Q: The target is a transcriptional regulator from Sphingomonadaceae: MAQDDQAPIAAHALQLALKAAGDNQSELARVCGCSQGAVWQMLNKPQPRLSHLYVLKVEQAYGIPRHLLRPDIYPRPIEAVQTDQVQAA

The starting binder is a nanobody: QVQLQESGGGLVQPGGSLRLSCAASGSTSGIKIMGWYRQDPGKGRELVALIHILDFTYYAGSVKGRFTISRDNAKNTVYLEMSSLKPEDTAVYYCNAHARLRSGGFGDFWGQGTQVTVSS

Computed backbone of the complex, before any changes:
């Protein structure tokens, strides 16, 4: 059972990507621009996670946040400041 | 451009239940995922639950089987139904929306938070 740390989050995010692709590894591969075998390999590792090469493609295609797909690479959004300019006031 | 308003927090005894709501307004058509994070004092925000617009869900291991995330028909409001609450569930709960921006990228929007306190 996955726990609440980076590895379980990344594994679930990869499963969400597969579900968004209709549980079709070839469709996920098409979105990533990789082979179906590469998708199979990512899913079958001891700690499954999406390769960094495909993170932005999967986010763009399915809206799965990059910080969930690879929390080891992309930090969670900072809560303190919106994208609007605060200093101008 | 997306505003989120949480409600439903409060004080509850161990074993009790609460239902959190998060209403989204503004430019909501680009929202792809909504969810709940929680924050203990002095710690970072921990992911609790997510719901994708295709109704796929994710739950943190610590809440799986006790919490349920759902959306209403309008898809602008998400709920977190919390049962079998424990003292360790005490936190400020934040709603989050991950939405496609007009520029084509994605942004994250946060509510102001609602306090949940589980204490005997």
């Amino acid at each position: 059972m996955a726990q609440d740390d980076q590895a379980p989050i990344a594994a679930h995010a990869l499963q969400l990507a597969l579900k968004a692709a209709g549980d079709n590894q070839s469709e996920l591969a098409r979105v990533c621009g990789c082979s179906q075998g590469a998708v199979w390999q990512m899913l079958n590792k001891p700690q499954p996670r999406l390769s960094h090469l495909y993170v932005l493609k999967v986010e763009q295609a399915y809206g799965i946040p990059r910080h969930l797909l690879r929390p080891d690479i992309y930090p969670r959004p900072i809560e303190a400041v919106q994208t609007d300019q605060v200093q101008a006031a | 451009q997306v505003q989120l308003q949480e409600s439903g927090g409060g004080l509850v005894q161990p074993g009790g239940s609460l239902r959190l709501s998060c209403a989204a307004s503004g430019s909501t058509s680009g929202i792809k995922i909504m969810g709940w994070y929680r924050q203990d004092p002095g710690k970072g925000r921990e992911l609790v639950a997510l719901i994708h617009i295709l109704d796929f869900t994710y739950y943190a291991g610590s809440v799986k089987g006790r919490f349920t995330i759902s959306r209403d028909n309008a898809k602008n409001t998400v709920y977190l139904e919390m049962s079998s609450l424990k003292p360790e569930d005490t936190a400020v709960y934040y709603c989050n929306a991950h939405a496609r921006l007009r520029s084509g990228g994605f942004g994250d929007f946060w509510g102001q938070g609602t306090q949940v306190t589980v204490s005997s």

Where do they meet?

A: Mostly along two helical stretches of the target and nearby loops. The binder's CDR2 lies against target I9, H12, L16, K19 and A20, and reaches Y62 and L68. Its CDR3 covers target E59, Q60, G63 and P65, while its framework meets H67, P77 and E79. Numbering is sequential along each chain, not an antibody scheme. All structures and effects here are a model's predictions, plausible but unverified by measurement.

Q: The first step combines binder mutations Y58→N, H98→Y and F109→R. What happens?

A: The predicted effect is strongly negative. Originally, Y58 rests against target I9 and H12, H98 hydrogen-bonds to target E59 and touches P65, and F109 grazes target Q82. The mutant cannot be placed reliably, and no single mutation can be blamed. The start remains the running best.

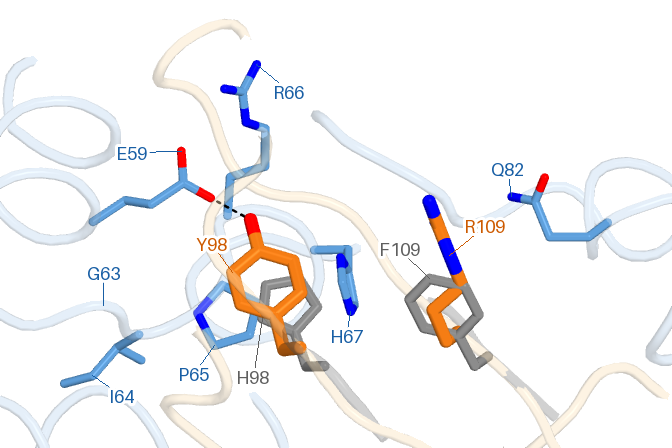
H98→Y and F109→R near target E59, P65 and Q82, with old side chains gray, new ones orange and target residues blue. These views use one predicted model apiece and draw its polar contacts as dashes; the description keeps to bonds found in a majority of the models.

Q: What about G104→Y, in CDR3?

A: Predicted affinity hardly moves. Glycine's backbone hydrogen bond to target Q60 goes, and tyrosine finds no lasting partner. Binder Y37 also loses its bond to target H67, and binder R45 its contact with E79, suggesting that these are dispensable. Glycine stays.

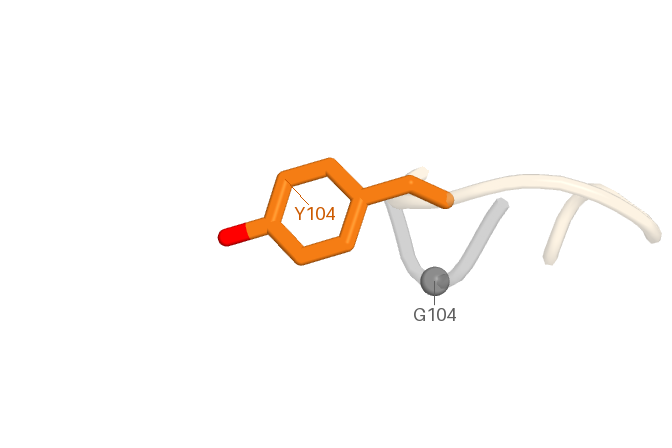
G104→Y, with no target residue close enough to draw.

Q: And L50→K, in CDR2?

A: It is predicted to impair binding severely. Leucine sits against target L68, whereas lysine leaves no dependable arrangement. A charge beside that hydrophobic side chain is probably costly to bury.

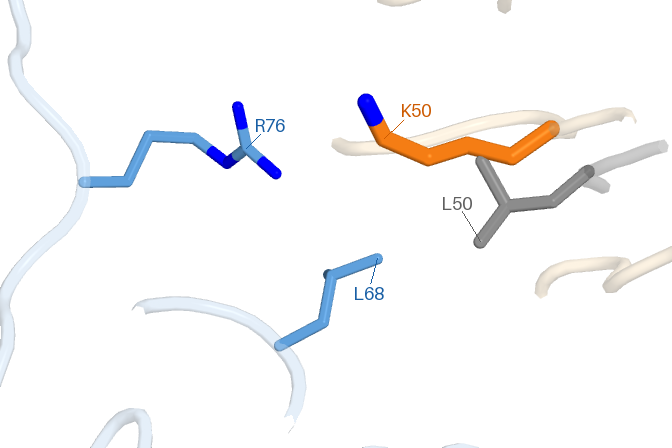
L50→K with target L68 and R76.

Q: What does K32→R do in CDR1?

A: The predicted effect is neutral, so lysine stays. Both long, positive side chains lie against target G63, although binder Y37 loses its bond to H67.

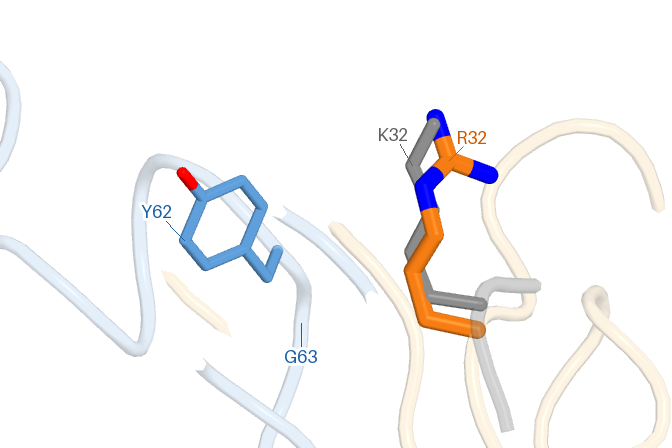
K32→R beside target Y62 and G63.

Q: How does H98→L fare in CDR3?

A: Predicted affinity falls. Leucine touches target P65, H67 and L68 but cannot make histidine's hydrogen bond to E59. The binder shifts, its Y37 bonding to target R76 instead of H67. A branched side chain may fit here less well than a flat ring.

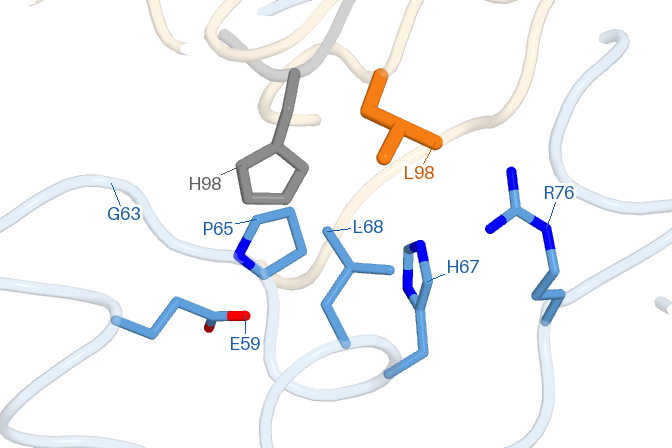
H98→L among target E59, P65, H67 and L68.

Q: What comes of Y58→K, in CDR2?

A: Predicted affinity falls sharply. Tyrosine's ring covers target I9 and H12, and with lysine no credible complex emerges. This helix face seems to need a broad surface that a thin, charged chain cannot supply.

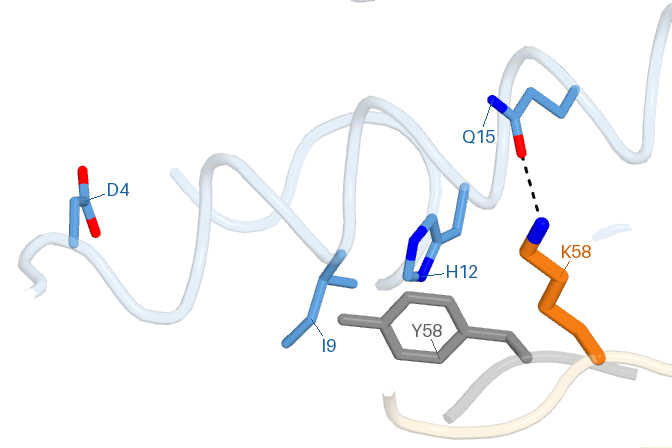
Y58→K near target I9, H12 and Q15.

Q: And L54→N, in the same loop?

A: Predicted binding is about the same. Leucine contacts target A20, while the polar asparagine only brushes L16, K19 and A20. That hydrophobic contact appears to contribute little. The mutation is not kept.

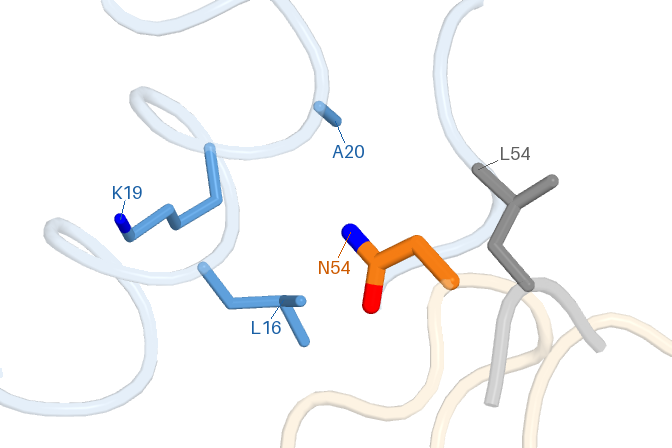
L54→N beside target L16, K19 and A20.

Q: What about G104→R?

A: There is no real change in predicted affinity. Arginine merely skims target Q60, where glycine makes a backbone bond, and the binder shifts, losing the bond from its Y37 to H67. The added charge finds no firm partner.

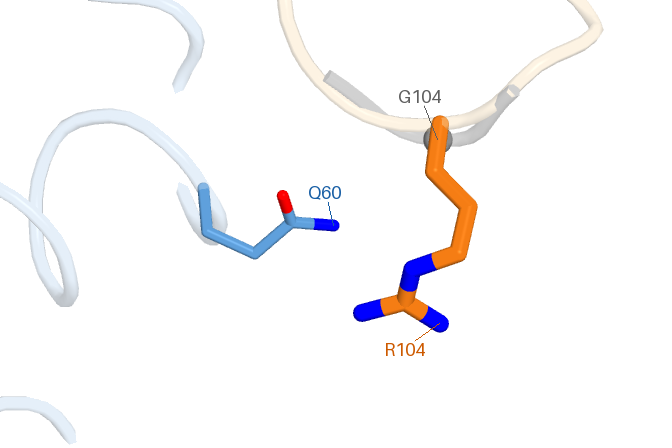
G104→R next to target Q60.

Q: How does H98→M compare with the running best?

A: It comes out level in predicted binding. Methionine gives up the bond to target E59 and lies along P65, H67 and R76. As the binder moves, its S27 and S29 reach target V86 and A89, while its Y37, R45 and G104 lose contacts. Gains and losses may cancel.

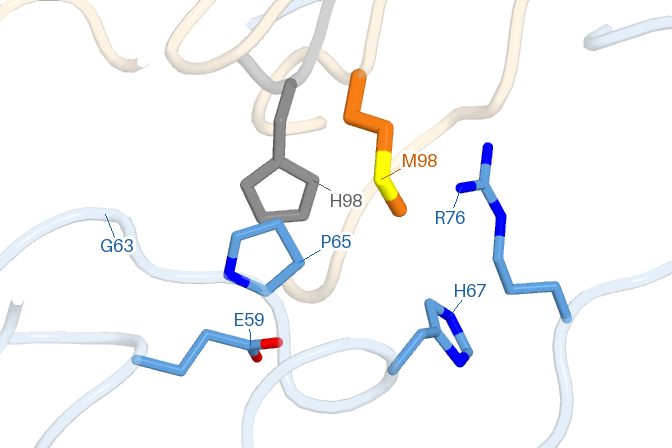
H98→M with target E59, P65, H67 and R76.

Q: And G104→K?

A: Predicted affinity holds steady. The backbone bond to target Q60 disappears, and lysine makes no stable contact. In the shifted complex, binder W110 gains target R76 and binder Y37 loses its bond to H67. The start is still the running best.

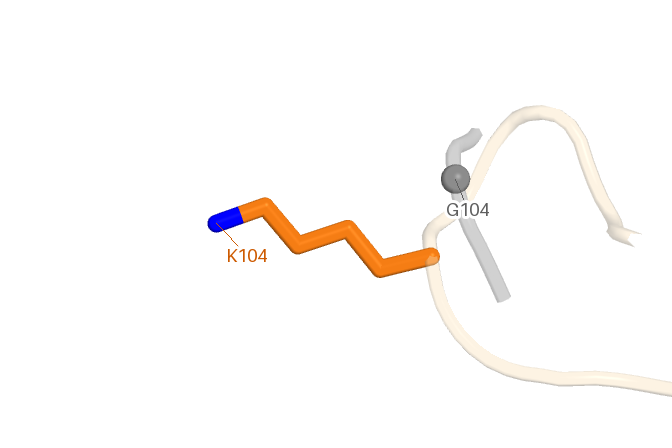
G104→K, with no target residue within drawing range.

Q: What does H98→F do?

A: It is predicted to improve binding, and becomes the running best. Phenylalanine trades the hydrogen bond to target E59 for a ring spread over E59, G63 and P65. The binder shifts, bringing its H52 against target L16 and breaking Y37's bond to H67. Since leucine and methionine bring no gain, ring shape probably matters alongside hydrophobicity.

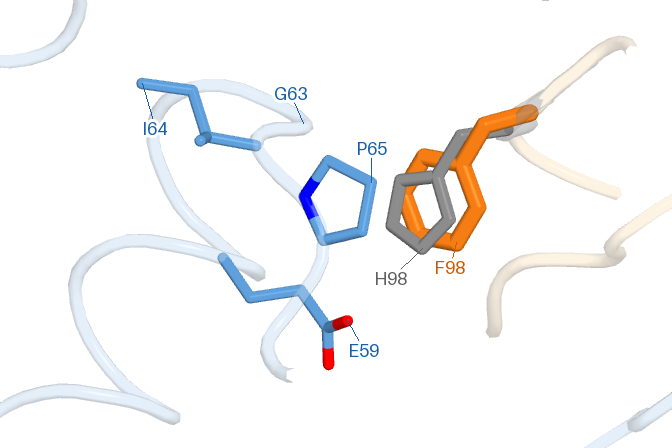
H98→F with target E59, G63, I64 and P65.

Q: With F98 in place, what about H52→R in CDR2?

A: The predicted effect is heavily negative. Histidine leans on target L16; with arginine, the binder has no trustworthy placement. A long, charged side chain may be hard to accommodate against that leucine.

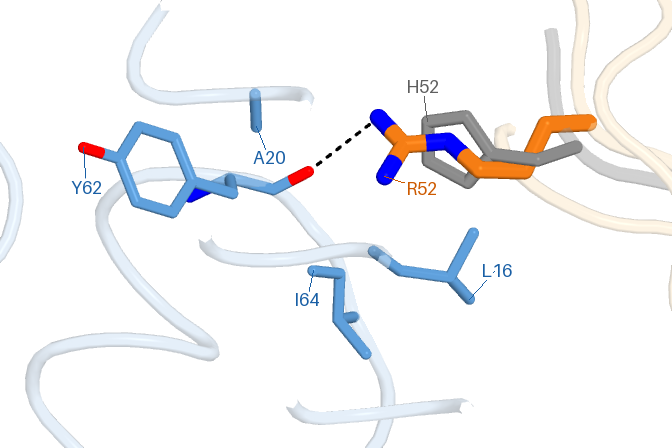
H52→R among target L16, A20, Y62 and I64.

Q: And G107→A, in CDR3?

A: Predicted binding is essentially unchanged, so glycine stays. Neither residue holds a target contact. The binder shifts and gains hydrogen bonds from its R45 backbone to target R76 and from its D108 to target H67, so extra bonds need not mean a better design.

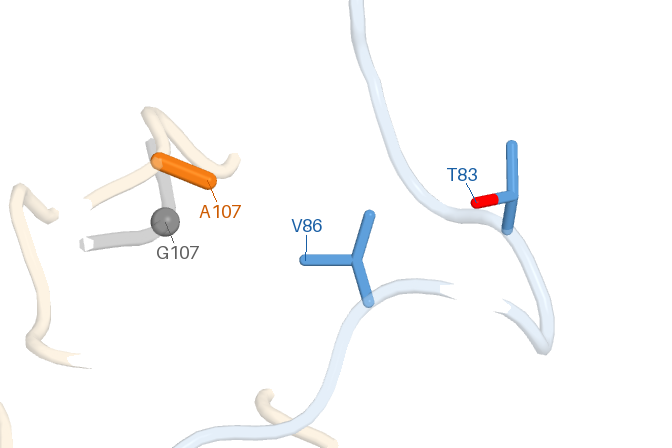
G107→A near target T83 and V86.

Q: What follows from F98→G?

A: Predicted affinity falls steeply. Glycine has no side chain to cover target E59, G63 and P65, and the binder moves. Its R100 settles against target Q60, which apparently cannot make up for the missing ring.

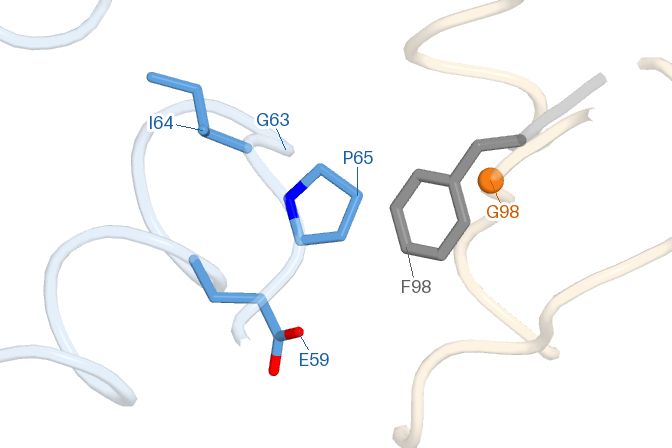
F98→G with target E59, G63, I64 and P65.

Q: How about H52→V?

A: This step is predicted to impair binding. Valine still touches target L16, though the binder shifts, so that contact does not explain the loss. Perhaps it matters that valine cannot offer the hydrogen bond histidine makes to the target's Y62 backbone in the starting complex.

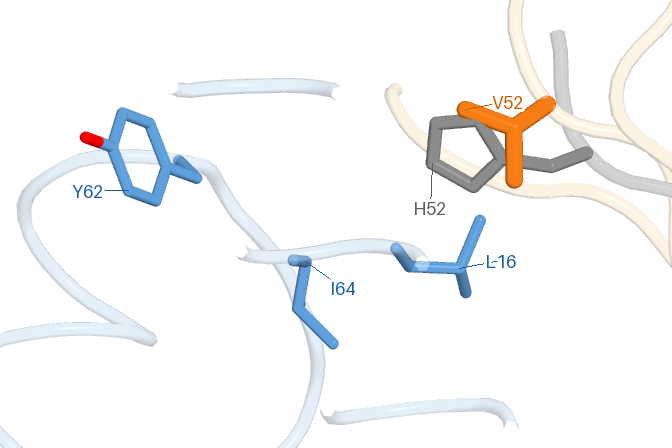
H52→V beside target L16, Y62 and I64.

Q: And L50→T?

A: Predicted affinity rises, and T50 joins F98 in the running best. Leucine's contact with target L68 goes, and threonine only grazes H12, so the contacts do not account for the gain. Given the lysine result, a small, uncharged residue may simply fit more easily.

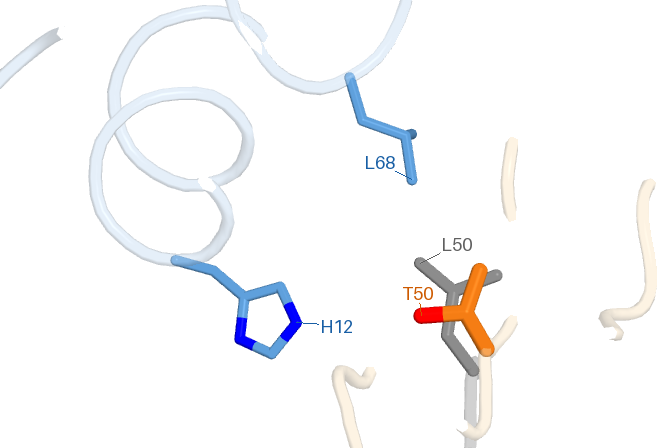
L50→T with target H12 and L68.

Q: What does R100→Y do in CDR3?

A: It is predicted to impair binding greatly. Arginine hydrogen-bonds to the backbone of target Q60, whereas tyrosine scarcely reaches that residue, and the binder shifts. Arginine's length and hydrogen-bond donors probably suit a backbone carbonyl near the helix end.

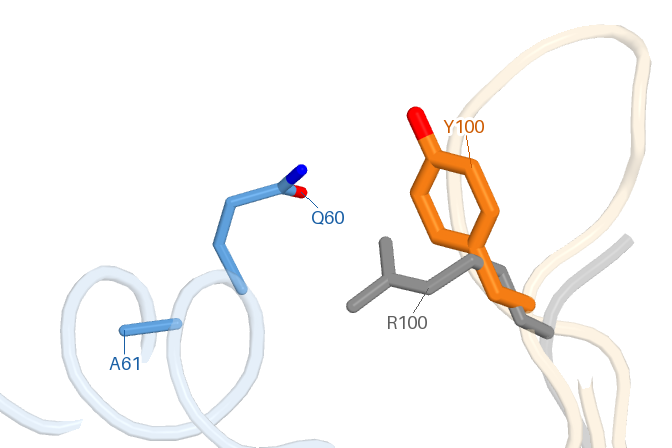
R100→Y next to target Q60 and A61.

Q: What about I33→V, Y58→F and G105→P together?

A: The predicted effect is strongly positive, and all three are kept. In CDR1, V33 retains isoleucine's contact with target P65, and in CDR3, P105 skims target Q60 as glycine does. Binder Y58 lies on target P8, I9 and H12, but F58 nestles among H12, A13, L16 and L68. Losing the hydroxyl plausibly lets the ring enter this more hydrophobic spot.

The binder also shifts: its Y37 leaves target R76 for P77 and a bond to H67, its L54 gains target L16, and its L47 leaves target I9. Of the mutated positions, 58 changes contacts most, but no step isolates its contribution.

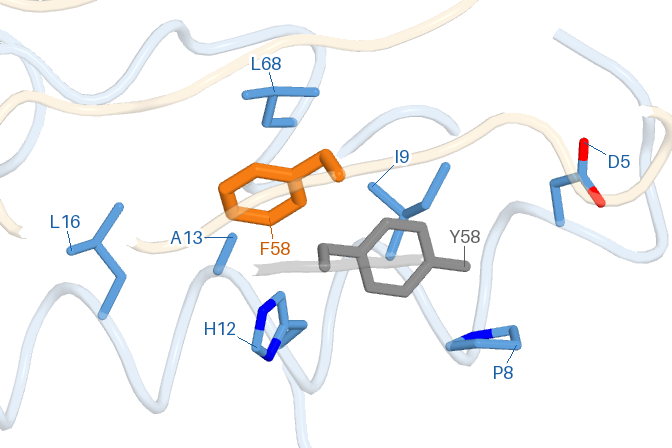
Y58→F among target P8, I9, H12, A13, L16 and L68.

Q: Which design is best overall?

A: The one carrying I33→V, L50→T, Y58→F, H98→F and G105→P, with a confidently modelled interface and predicted binding far better than the start: QVQLQESGGGLVQPGGSLRLSCAASGSTSGIKVMGWYRQDPGKGRELVATIHILDFTFYAGSVKGRFTISRDNAKNTVYLEMSSLKPEDTAVYYCNAFARLRSGPFGDFWGQGTQVTVSS

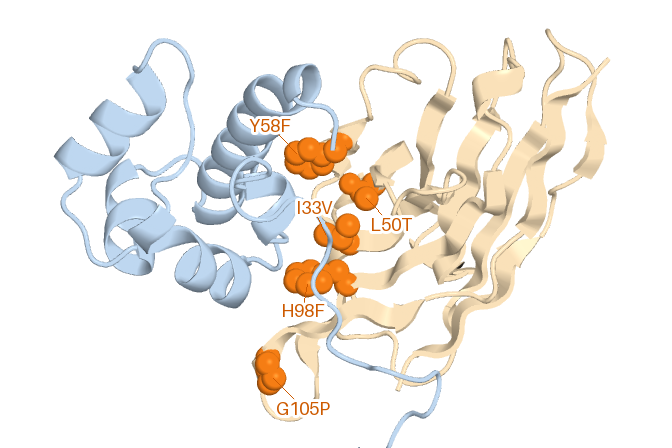
The whole final complex, target pale blue and binder pale orange, with side chains that differ from the start as orange spheres.

Q: So what does this target want from a binder?

A: The predictions favor nonpolar aromatic rings on two patches. Binder F98 covers target E59, G63 and P65, and is the best-supported choice. Binder F58 meets target H12, A13, L16 and L68, though its benefit is seen only together with V33 and P105. Around them, the predictions favor a small, uncharged threonine at binder position 50, histidine at 52 against target L16 and the Y62 backbone, and arginine at 100 reaching the target's Q60 backbone.

The mutations tried at binder positions 32, 54, 104 and 107 make little predicted difference. What the predictions advise against is a long, positive side chain at 50, 52 or 58, valine at 52, leucine or glycine at 98, and tyrosine at 100.